Antibody Fv design against a Bradyrhizobium NIPSNAP protein

A tyrosine on a helix marks this site on the NIPSNAP protein from Bradyrhizobium, offering a ring to pack against and a hydroxyl for hydrogen bonding. Nearby strands contribute a leucine and an arginine. All structures and changes in binding described here come from computation, not experiment.

Target sequence: MAIVQFTRFKSDKPEEMIKTAKQAKAIFEKHGAEFLRLSRFHTGMWAGEFLISTRYSSWEVYGKVQEALAKDEAFTKLYANTATFAELKGRNIAVGIDL

Starting Fv: VH: EVQLVQSGAEVKKPGSSVKVSCKASGGTFNDYIYSWVRQAPGQGLEWMGVIYPIYGTTNYAQKFQGRVTITADESTSTAYMELSSLRSEDTAVYYCARSDSEFLALLYWGQGTLVTVSS VL: NFMLTQPHSVSESPGKTVTISCTRSSGVIFPQYLQWYQQRPGSAPTTVIYEAYFRPSGVPDRFSGSIDSSSNSASLTISGLKTEDEADYYCQSPDNSKKYAVFGGGTKLTVL

Folding the sequences together gives this model.
Amino acid sequence: MAIVQFTRFKSDKPEEMIKTAKQAKAIFEKHGAEFLRLSRFHTGMWAGEFLISTRYSSWEVYGKVQEALAKDEAFTKLYANTATFAELKGRNIAVGIDL
Amino acid sequence: EVQLVQSGAEVKKPGSSVKVSCKASGGTFNDYIYSWVRQAPGQGLEWMGVIYPIYGTTNYAQKFQGRVTITADESTSTAYMELSSLRSEDTAVYYCARSDSEFLALLYWGQGTLVTVSS
Amino acid sequence: NFMLTQPHSVSESPGKTVTISCTRSSGVIFPQYLQWYQQRPGSAPTTVIYEAYFRPSGVPDRFSGSIDSSSNSASLTISGLKTEDEADYYCQSPDNSKKYAVFGGGTKLTVL
Repeated sequence: MAIVQFTRFKSDKPEEMIKTAKQAKAIFEKHGAEFLRLSRFHTGMWAGEFLISTRYSSWEVYGKVQEALAKDEAFTKLYANTATFAELKGRNIAVGIDL
Repeated sequence: EVQLVQSGAEVKKPGSSVKVSCKASGGTFNDYIYSWVRQAPGQGLEWMGVIYPIYGTTNYAQKFQGRVTITADESTSTAYMELSSLRSEDTAVYYCARSDSEFLALLYWGQGTLVTVSS
Repeated sequence: NFMLTQPHSVSESPGKTVTISCTRSSGVIFPQYLQWYQQRPGSAPTTVIYEAYFRPSGVPDRFSGSIDSSSNSASLTISGLKTEDEADYYCQSPDNSKKYAVFGGGTKLTVL
């Protein structure tokens, strides 16, 4: 049962968002996330906002990755730096439903 | 513009119940998460519980389990907190607060409702 | 279960910088779950920092947050202190299950 976490950021510095997402991707996947993906909303009330999507194969993997990130100094510094150029708009978790 | 407007102050006798309302504006009511927090005179903030209106799911602090009921009415965009079996130590200002995410960041707060429990 | 410990009070002069600490008693502080609230006398709380580092719209950039992993603590820093910053400040995070909120005991900031 797949787990996907969505994080929305507003920023007028897309180059910094991309640079940050590349570094975050390496860190999240090192700790066991299936992927980290950066997207930008094209339409709707969130048009122009950035979306970071992280996917996990299970709740157990999600929990292990979160514990590892809490102890990862590179992640902590990266997240603190993100606050200097981006505004966090929201974070949600989706649980996959088999069809 | 997000606003949380609470019902007025109440004076209650020990053993009775109180129900405080919190009318929300700014966005779609069911998209958000509503917590209740109280503050006794001269004391810190004490979290009581939360409701997720979209599913009607609630979580209550263990201290209040069995005495608190948190409900929501989408049609009026209003959350409610009812506290029963009131004691003098329940004298406090009761706040509602809204979270936009599941991690209980209480981004917006109501003005507070003073509940006084006295014999 | 854990506690968030804050100093009871801090003080500093207008124009100066103050730091208020919030130490977690067990488990690890994770920035994505740490908030700071300001409560002026007679008023409802307002949010000044969420997720350790982010300011809601309208909060001045002289308010900032940080994490010190070695001491398992978070800090709220207020630079260029103004008399209107005189208030109680609370840190808060969810518990490990993410179902319940845990508040620090609060810190009274006096601006002399």

Binder residues are labelled HC (heavy chain) or LC (light chain), and unlabelled residues belong to the target. Numbering is sequential along each chain. Each candidate is built from, and compared with, the template, meaning the best design so far.

Candidate 1. HC E102->R and HC F103->S alter CDR-H3, where the glutamate grazes R91 and I93 and the phenylalanine rests on R91. Predicted binding is reduced, and no reliable pose emerges. A positive charge near R91 may be repelled, or the lost ring may matter, but the two effects cannot be separated.

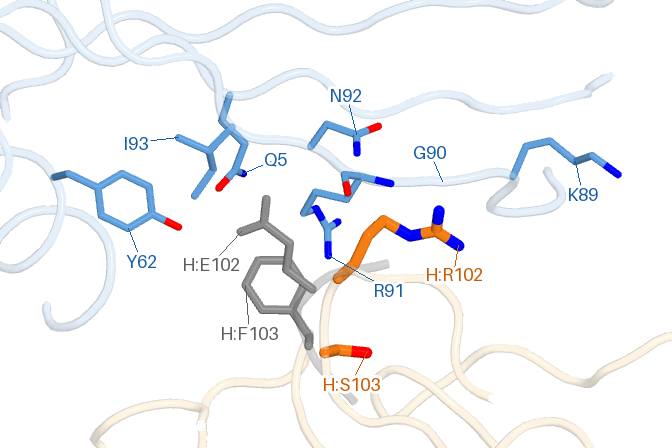
HC E102->R and HC F103->S near R91, N92 and I93, with old side chains gray, new ones orange and target residues blue. These views use one predicted model apiece and draw its polar contacts as dashes; some don't hold up in repeat predictions, and the text doesn't count them.

Candidate 2. HC S101->K lengthens a residue that only brushes R91. Predicted binding is essentially unchanged, and the template stays. The lysine lies along L88, K89 and G90, while LC F30 trades L69 and F75 for E67 and LC F54 loses E87, so gains and losses may cancel.

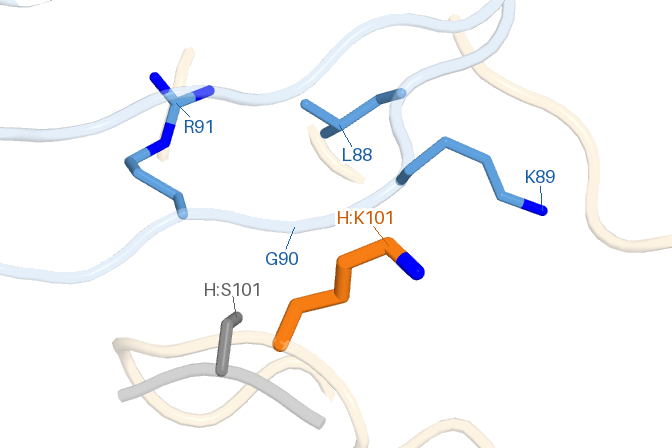
HC S101->K beside L88, K89, G90 and R91.

Candidate 3. LC V28->D, LC E51->L, LC Y53->N and LC F54->I come together. The valine touches A70 and K71, and the glutamate hydrogen-bonds to Y79, contacts L88 and forms a salt bridge with R91. The tyrosine covers Y79, A80 and A83, and the phenylalanine sits among F9, Y79, A83, E87 and L88. The candidate underperforms badly in silico and cannot be placed with confidence. Removing a charge pair and much aromatic surface at once is a likely cause.

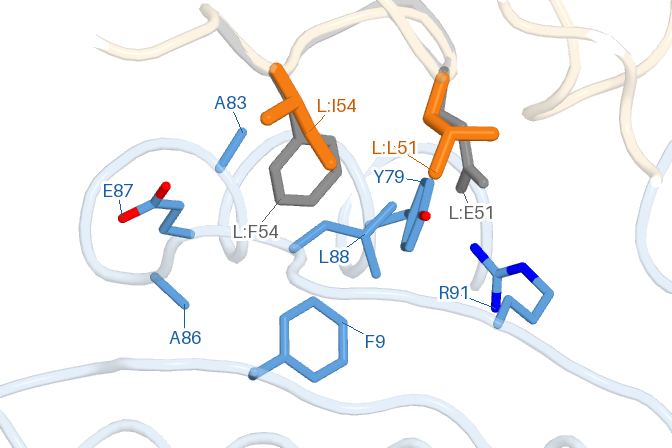
LC F54->I and LC E51->L, laid onto the template's pose, near F9, Y79, L88 and R91.

Candidate 4. LC P31->S replaces a CDR-L1 proline lying against Y79. Predicted binding is greatly improved, and this becomes the template. The serine keeps the Y79 contact, and framework residue LC I67 now reaches T76. Proline restricts the backbone, so serine may let the loop settle more comfortably against the helix.

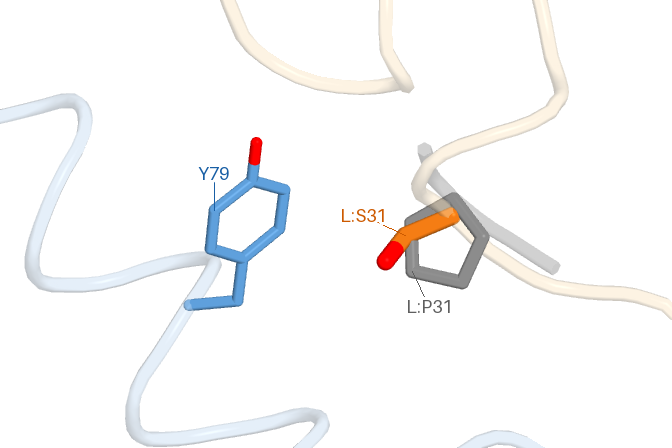
LC P31->S next to Y79.

Candidate 5. The replacements are LC S31->W, LC Q32->N, LC E51->W and LC F54->W. All the old residues meet Y79, the glutamine and glutamate also engage R91, and the phenylalanine reaches F9, A83 and L88. Predicted binding is sharply reduced, with no dependable pose. The tryptophans probably crowd the space around Y79, and R91 loses its salt-bridge partner.

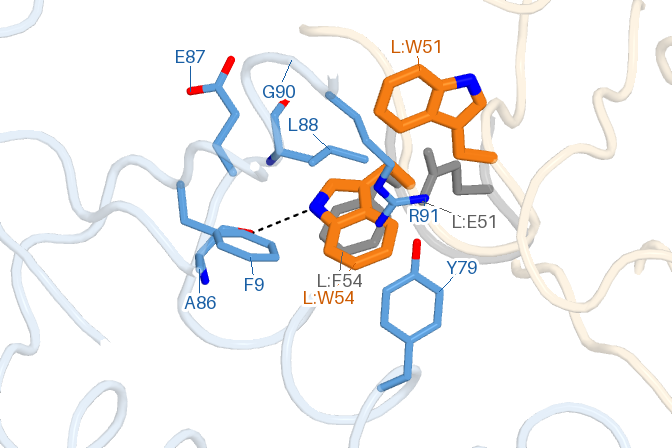
LC F54->W and LC E51->W among F9, Y79, L88 and R91.

Candidate 6. HC F103->Y and LC F54->Y each add a hydroxyl, the first to a ring on R91 and I93, the second to a ring among F9, Y79, A83 and L88. In silico, the pair underperforms by a wide margin. HC Y103 hydrogen-bonds to Q5 and Y62, LC Y54 keeps the same neighbours, and LC Y53 loses A83. Burying a hydroxyl in the nonpolar pocket by F9 may cost more than the new bonds repay, though neither replacement is isolated.

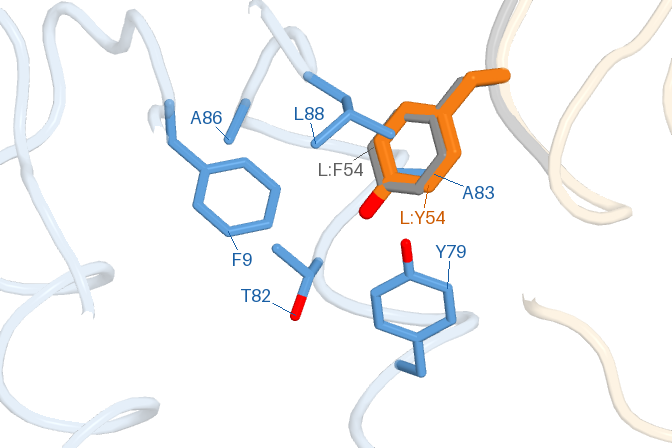
LC F54->Y surrounded by F9, Y79, A83 and L88.

Candidate 7. HC Y52->I and HC Y55->F change residues with no stable target contact, while LC S31->P and LC Q32->N change residues on Y79, the glutamine also touching R91. Predicted binding is greatly reduced. The HC positions remain out of contact, the proline leaves Y79, and the shorter asparagine keeps Y79 but misses R91. Given candidate 4, the returning proline probably contributes.

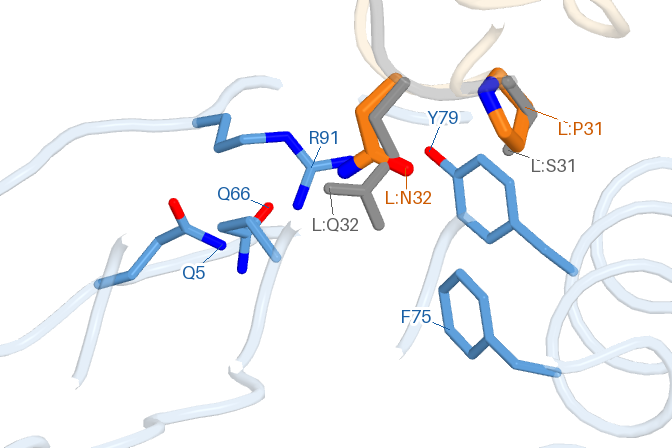
LC Q32->N and LC S31->P near Q66, F75, Y79 and R91.

Candidate 8. LC Y53->F removes the hydroxyl from a ring on Y79, A80 and A83, and LC N96->D adds a charge at a position without lasting target contact. The candidate outperforms the template in silico, and both replacements are carried forward. LC F53 lies on Y79 and A80, LC D96 stays out of contact, and LC S31 slips off Y79. These contacts do not explain the gain.

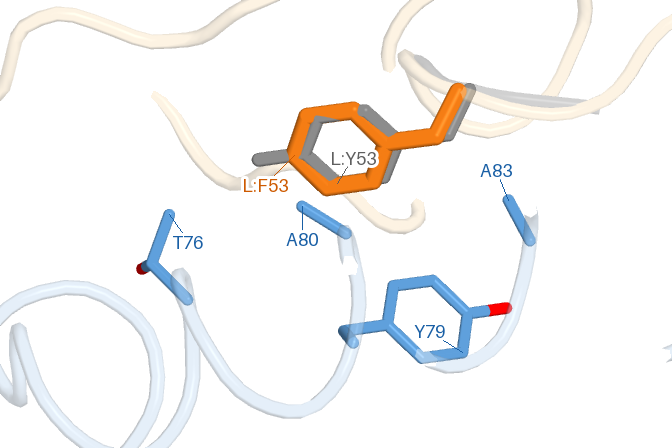
LC Y53->F beside T76, Y79, A80 and A83.

Candidate 9. LC F53->D and LC F54->Y alter adjacent rings, one on Y79 and A80, the other among F9, Y79, T82, A83 and L88. A large reduction in predicted binding follows, and the pose is uncertain. A carboxylate and a hydroxyl both favor water and probably suit this largely nonpolar patch poorly.

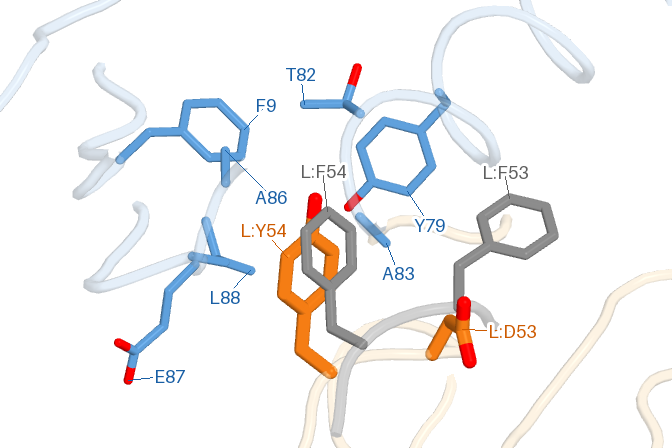
LC F54->Y and LC F53->D near F9, Y79, A83 and L88.

Candidate 10. HC D100->N and LC Y33->N replace residues that skim N92 and Q66, respectively. They come with LC Q32->D, at a contact with F75, Y79 and R91, and LC F54->V, in the F9 pocket. The candidate underperforms heavily in silico and has no convincing pose. All the LC replacements shorten side chains, which may leave gaps across the interface.

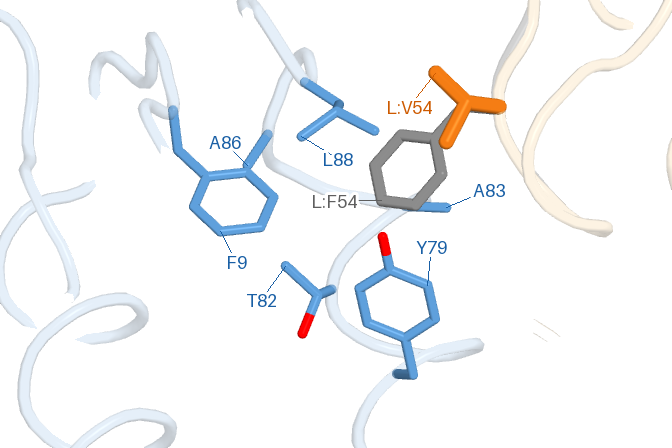
LC F54->V, laid onto the template's pose, with F9, Y79, A83 and L88.

Candidate 11. LC F30->Y changes a ring against L69, A70 and F75, and LC E51->L removes the carboxylate that bonds to Y79 and R91. Predicted binding is strongly reduced. The tyrosine shifts to Q66, E67 and A70, while the leucine touches L88 and R91 without polar bonds. New hydrogen bonds, from LC Q32 to Q66 and R91 and from LC Y33 to Y62, apparently cannot offset the displaced ring and lost salt bridge.

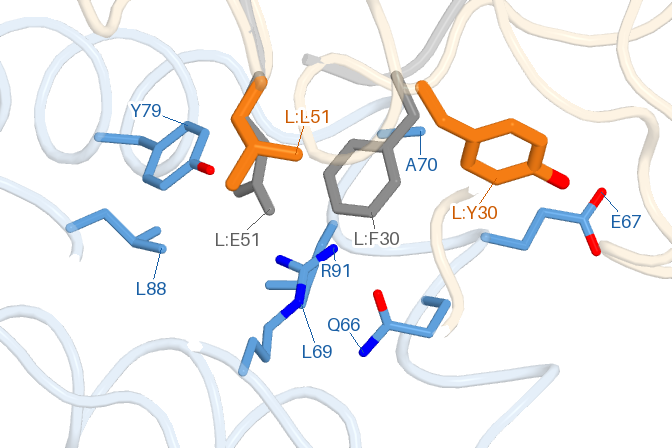
LC F30->Y and LC E51->L with Q66, A70, Y79, L88 and R91.

Candidate 12. This combines HC T28->S, HC A105->P, LC Y50->L and LC P94->L. Only the tyrosine has a steady contact, lying on L88 and hydrogen-bonding to its backbone. Predicted binding is improved, and the whole set enters the template. LC L50 only grazes L88, but HC S101 and the backbone of HC E102 now hydrogen-bond to the backbone of R91, and HC E102 also rests against that residue. The new proline may shape CDR-H3, or the smaller LC L50 may let it approach, but no single replacement can be credited.

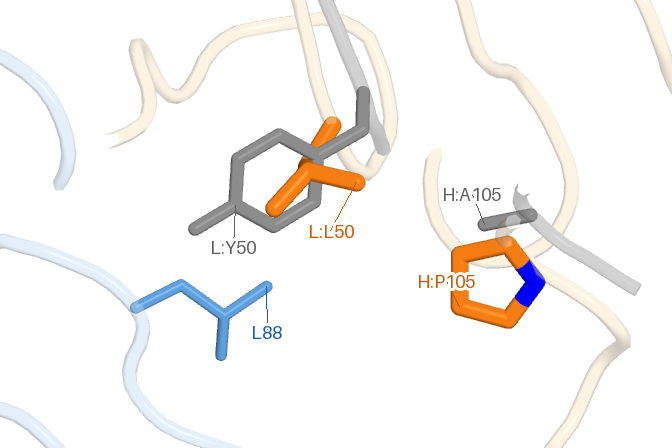
LC Y50->L and HC A105->P, shown with L88.

Candidate 13. HC S101->D replaces the serine bonded to the R91 backbone, and LC S31->P replaces the one on Y79. The pair underperforms in silico. The proline still meets Y79, but the aspartate hardly reaches R91, and HC E102 loses its hold on R91 and N92. An aspartate side chain normally cannot donate a hydrogen bond as serine does, which may loosen CDR-H3 on top of any cost from the proline.

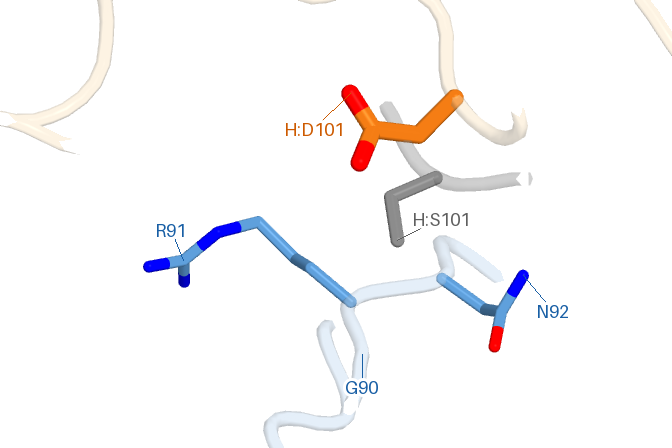
HC S101->D beside G90, R91 and N92.

Candidate 14. LC P56->N changes a proline in marginal contact with E87. Predicted binding is about the same, so the replacement is not kept. The asparagine has no stable target contact, and the LC S57 backbone loses its hydrogen bond to E87, suggesting that this bond contributes little.

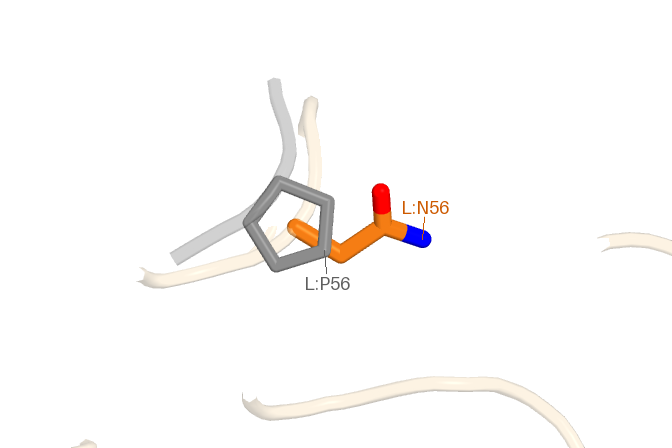
LC P56->N, with no target residue close enough to draw.

Candidate 15. LC I29->Y, LC F30->Y, LC Q32->I and LC F54->T are combined. The isoleucine brushes A70, LC F30 lies on L69, A70 and F75, the glutamine bonds to Q66 and touches Y79 and R91, and LC F54 fills the F9 pocket. Predicted binding is greatly reduced, and no trustworthy pose results. A small polar threonine in that pocket is a plausible cause, although the CDR-L1 replacements may share the blame.

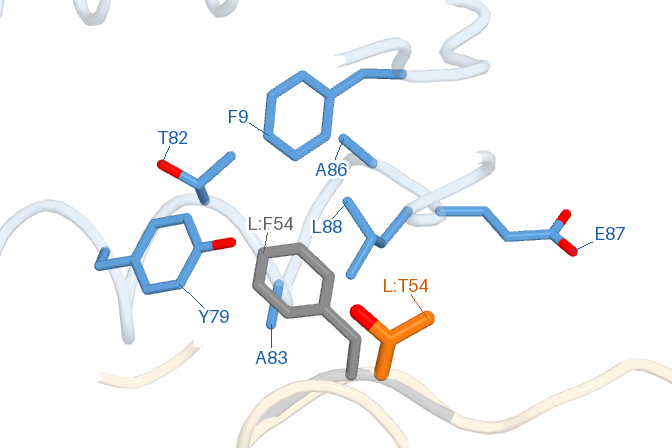
LC F54->T, laid onto the template's pose, among F9, Y79, A83 and L88.

Candidate 16. LC F53->Y restores the hydroxyl to the ring on Y79 and A80. The candidate roughly matches the template in silico and is not adopted. The tyrosine keeps both neighbours, though LC Q32 and LC E51 lose packing against Y79 and LC I67 leaves T76. Either ring seems acceptable, so the gain in candidate 8 may reflect LC N96->D or that earlier template.

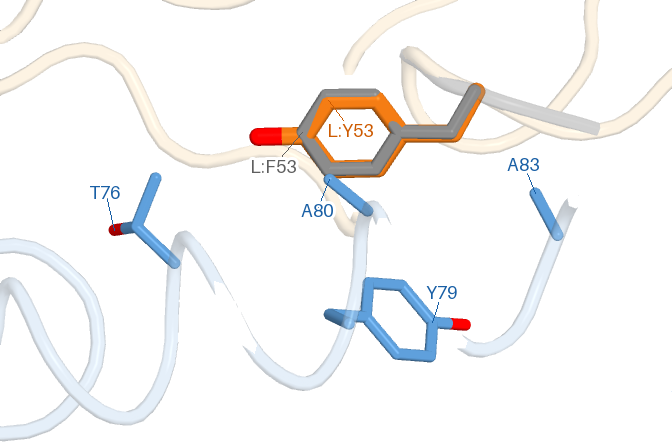
LC F53->Y beside T76, Y79, A80 and A83.

Candidate 17. LC V28->W enlarges a residue on A70 and K71, and LC Q32->I replaces the glutamine that bonds to Q66 and touches Y79 and R91. Predicted binding is effectively unchanged, and the template stays. The tryptophan touches only K71, and the isoleucine keeps Y79 and R91. Neither it nor LC Y33 hydrogen-bonds to Q66, so those bonds may be dispensable, unless the added nonpolar surface compensates.

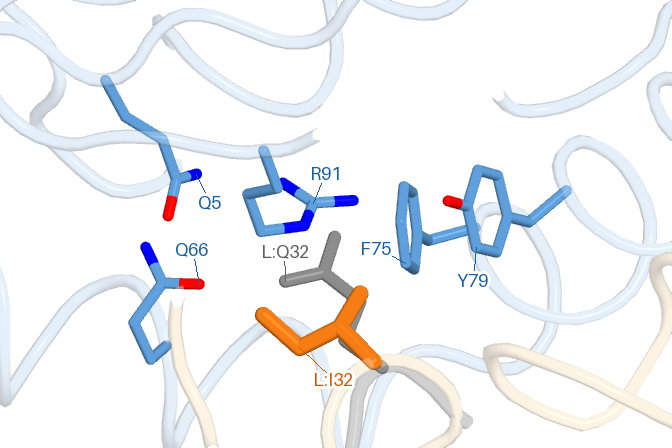
LC Q32->I near Q66, F75, Y79 and R91.

Candidate 18. LC F54->I alone replaces the ring enclosed by F9, Y79, T82, A83, A86 and L88. It underperforms severely in silico. The isoleucine retains Y79, A83 and L88 but misses F9, T82 and A86, and hydrogen bonds to Q66, E87 and I93 disappear elsewhere. Being hydrophobic is apparently not enough, and the pocket seems to need the ring's reach and flat shape.

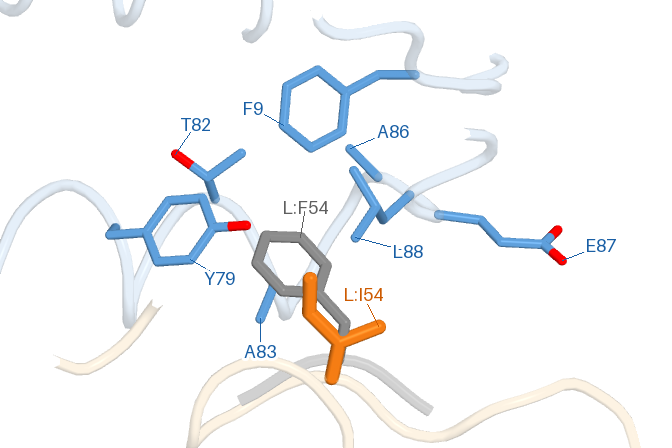
LC F54->I among F9, Y79, T82, A83, A86 and L88.

The best design is candidate 12, which has a confidently predicted interface and far outperforms the starting Fv in silico. It carries HC T28->S, HC A105->P, LC P31->S, LC Y50->L, LC Y53->F, LC P94->L and LC N96->D.

Final Fv: VH: EVQLVQSGAEVKKPGSSVKVSCKASGGSFNDYIYSWVRQAPGQGLEWMGVIYPIYGTTNYAQKFQGRVTITADESTSTAYMELSSLRSEDTAVYYCARSDSEFLPLLYWGQGTLVTVSS VL: NFMLTQPHSVSESPGKTVTISCTRSSGVIFSQYLQWYQQRPGSAPTTVILEAFFRPSGVPDRFSGSIDSSSNSASLTISGLKTEDEADYYCQSLDDSKKYAVFGGGTKLTVL

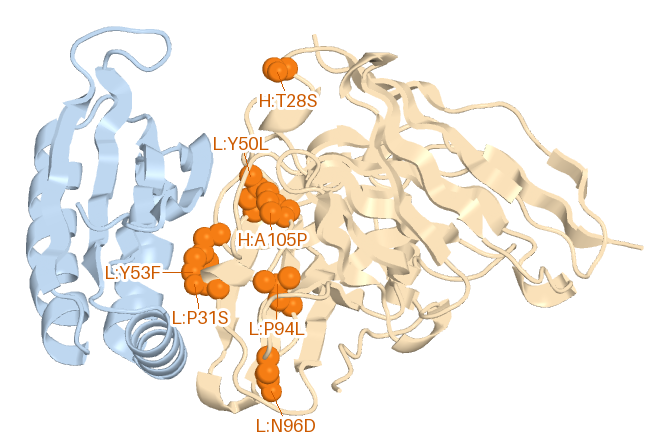
The final complex, with the target pale blue, the binder pale orange and side chains that differ from the start as orange spheres.

The predictions favor a binder that surrounds Y79 and engages both the side chain and the backbone of R91. The clearest preferences, each shown by a single replacement, are phenylalanine at LC 54, in the pocket between F9, Y79 and L88, and serine over proline at LC 31. LC 53 accepts either phenylalanine or tyrosine against the helix.

Evidence from combined replacements is less direct. It favors glutamate at LC 51 to link Y79 and R91, phenylalanine at LC 30 and HC 103, and a side chain at LC 32 that still reaches R91, such as glutamine or isoleucine. It also favors serine over aspartate at HC 101, with the HC E102 backbone bonded to the R91 strand. The changes to avoid are shrinking, enlarging or adding polarity to the LC 54 ring, removing the LC 51 carboxylate, returning proline to LC 31, and putting charge against the nonpolar patch at Y79 and A80.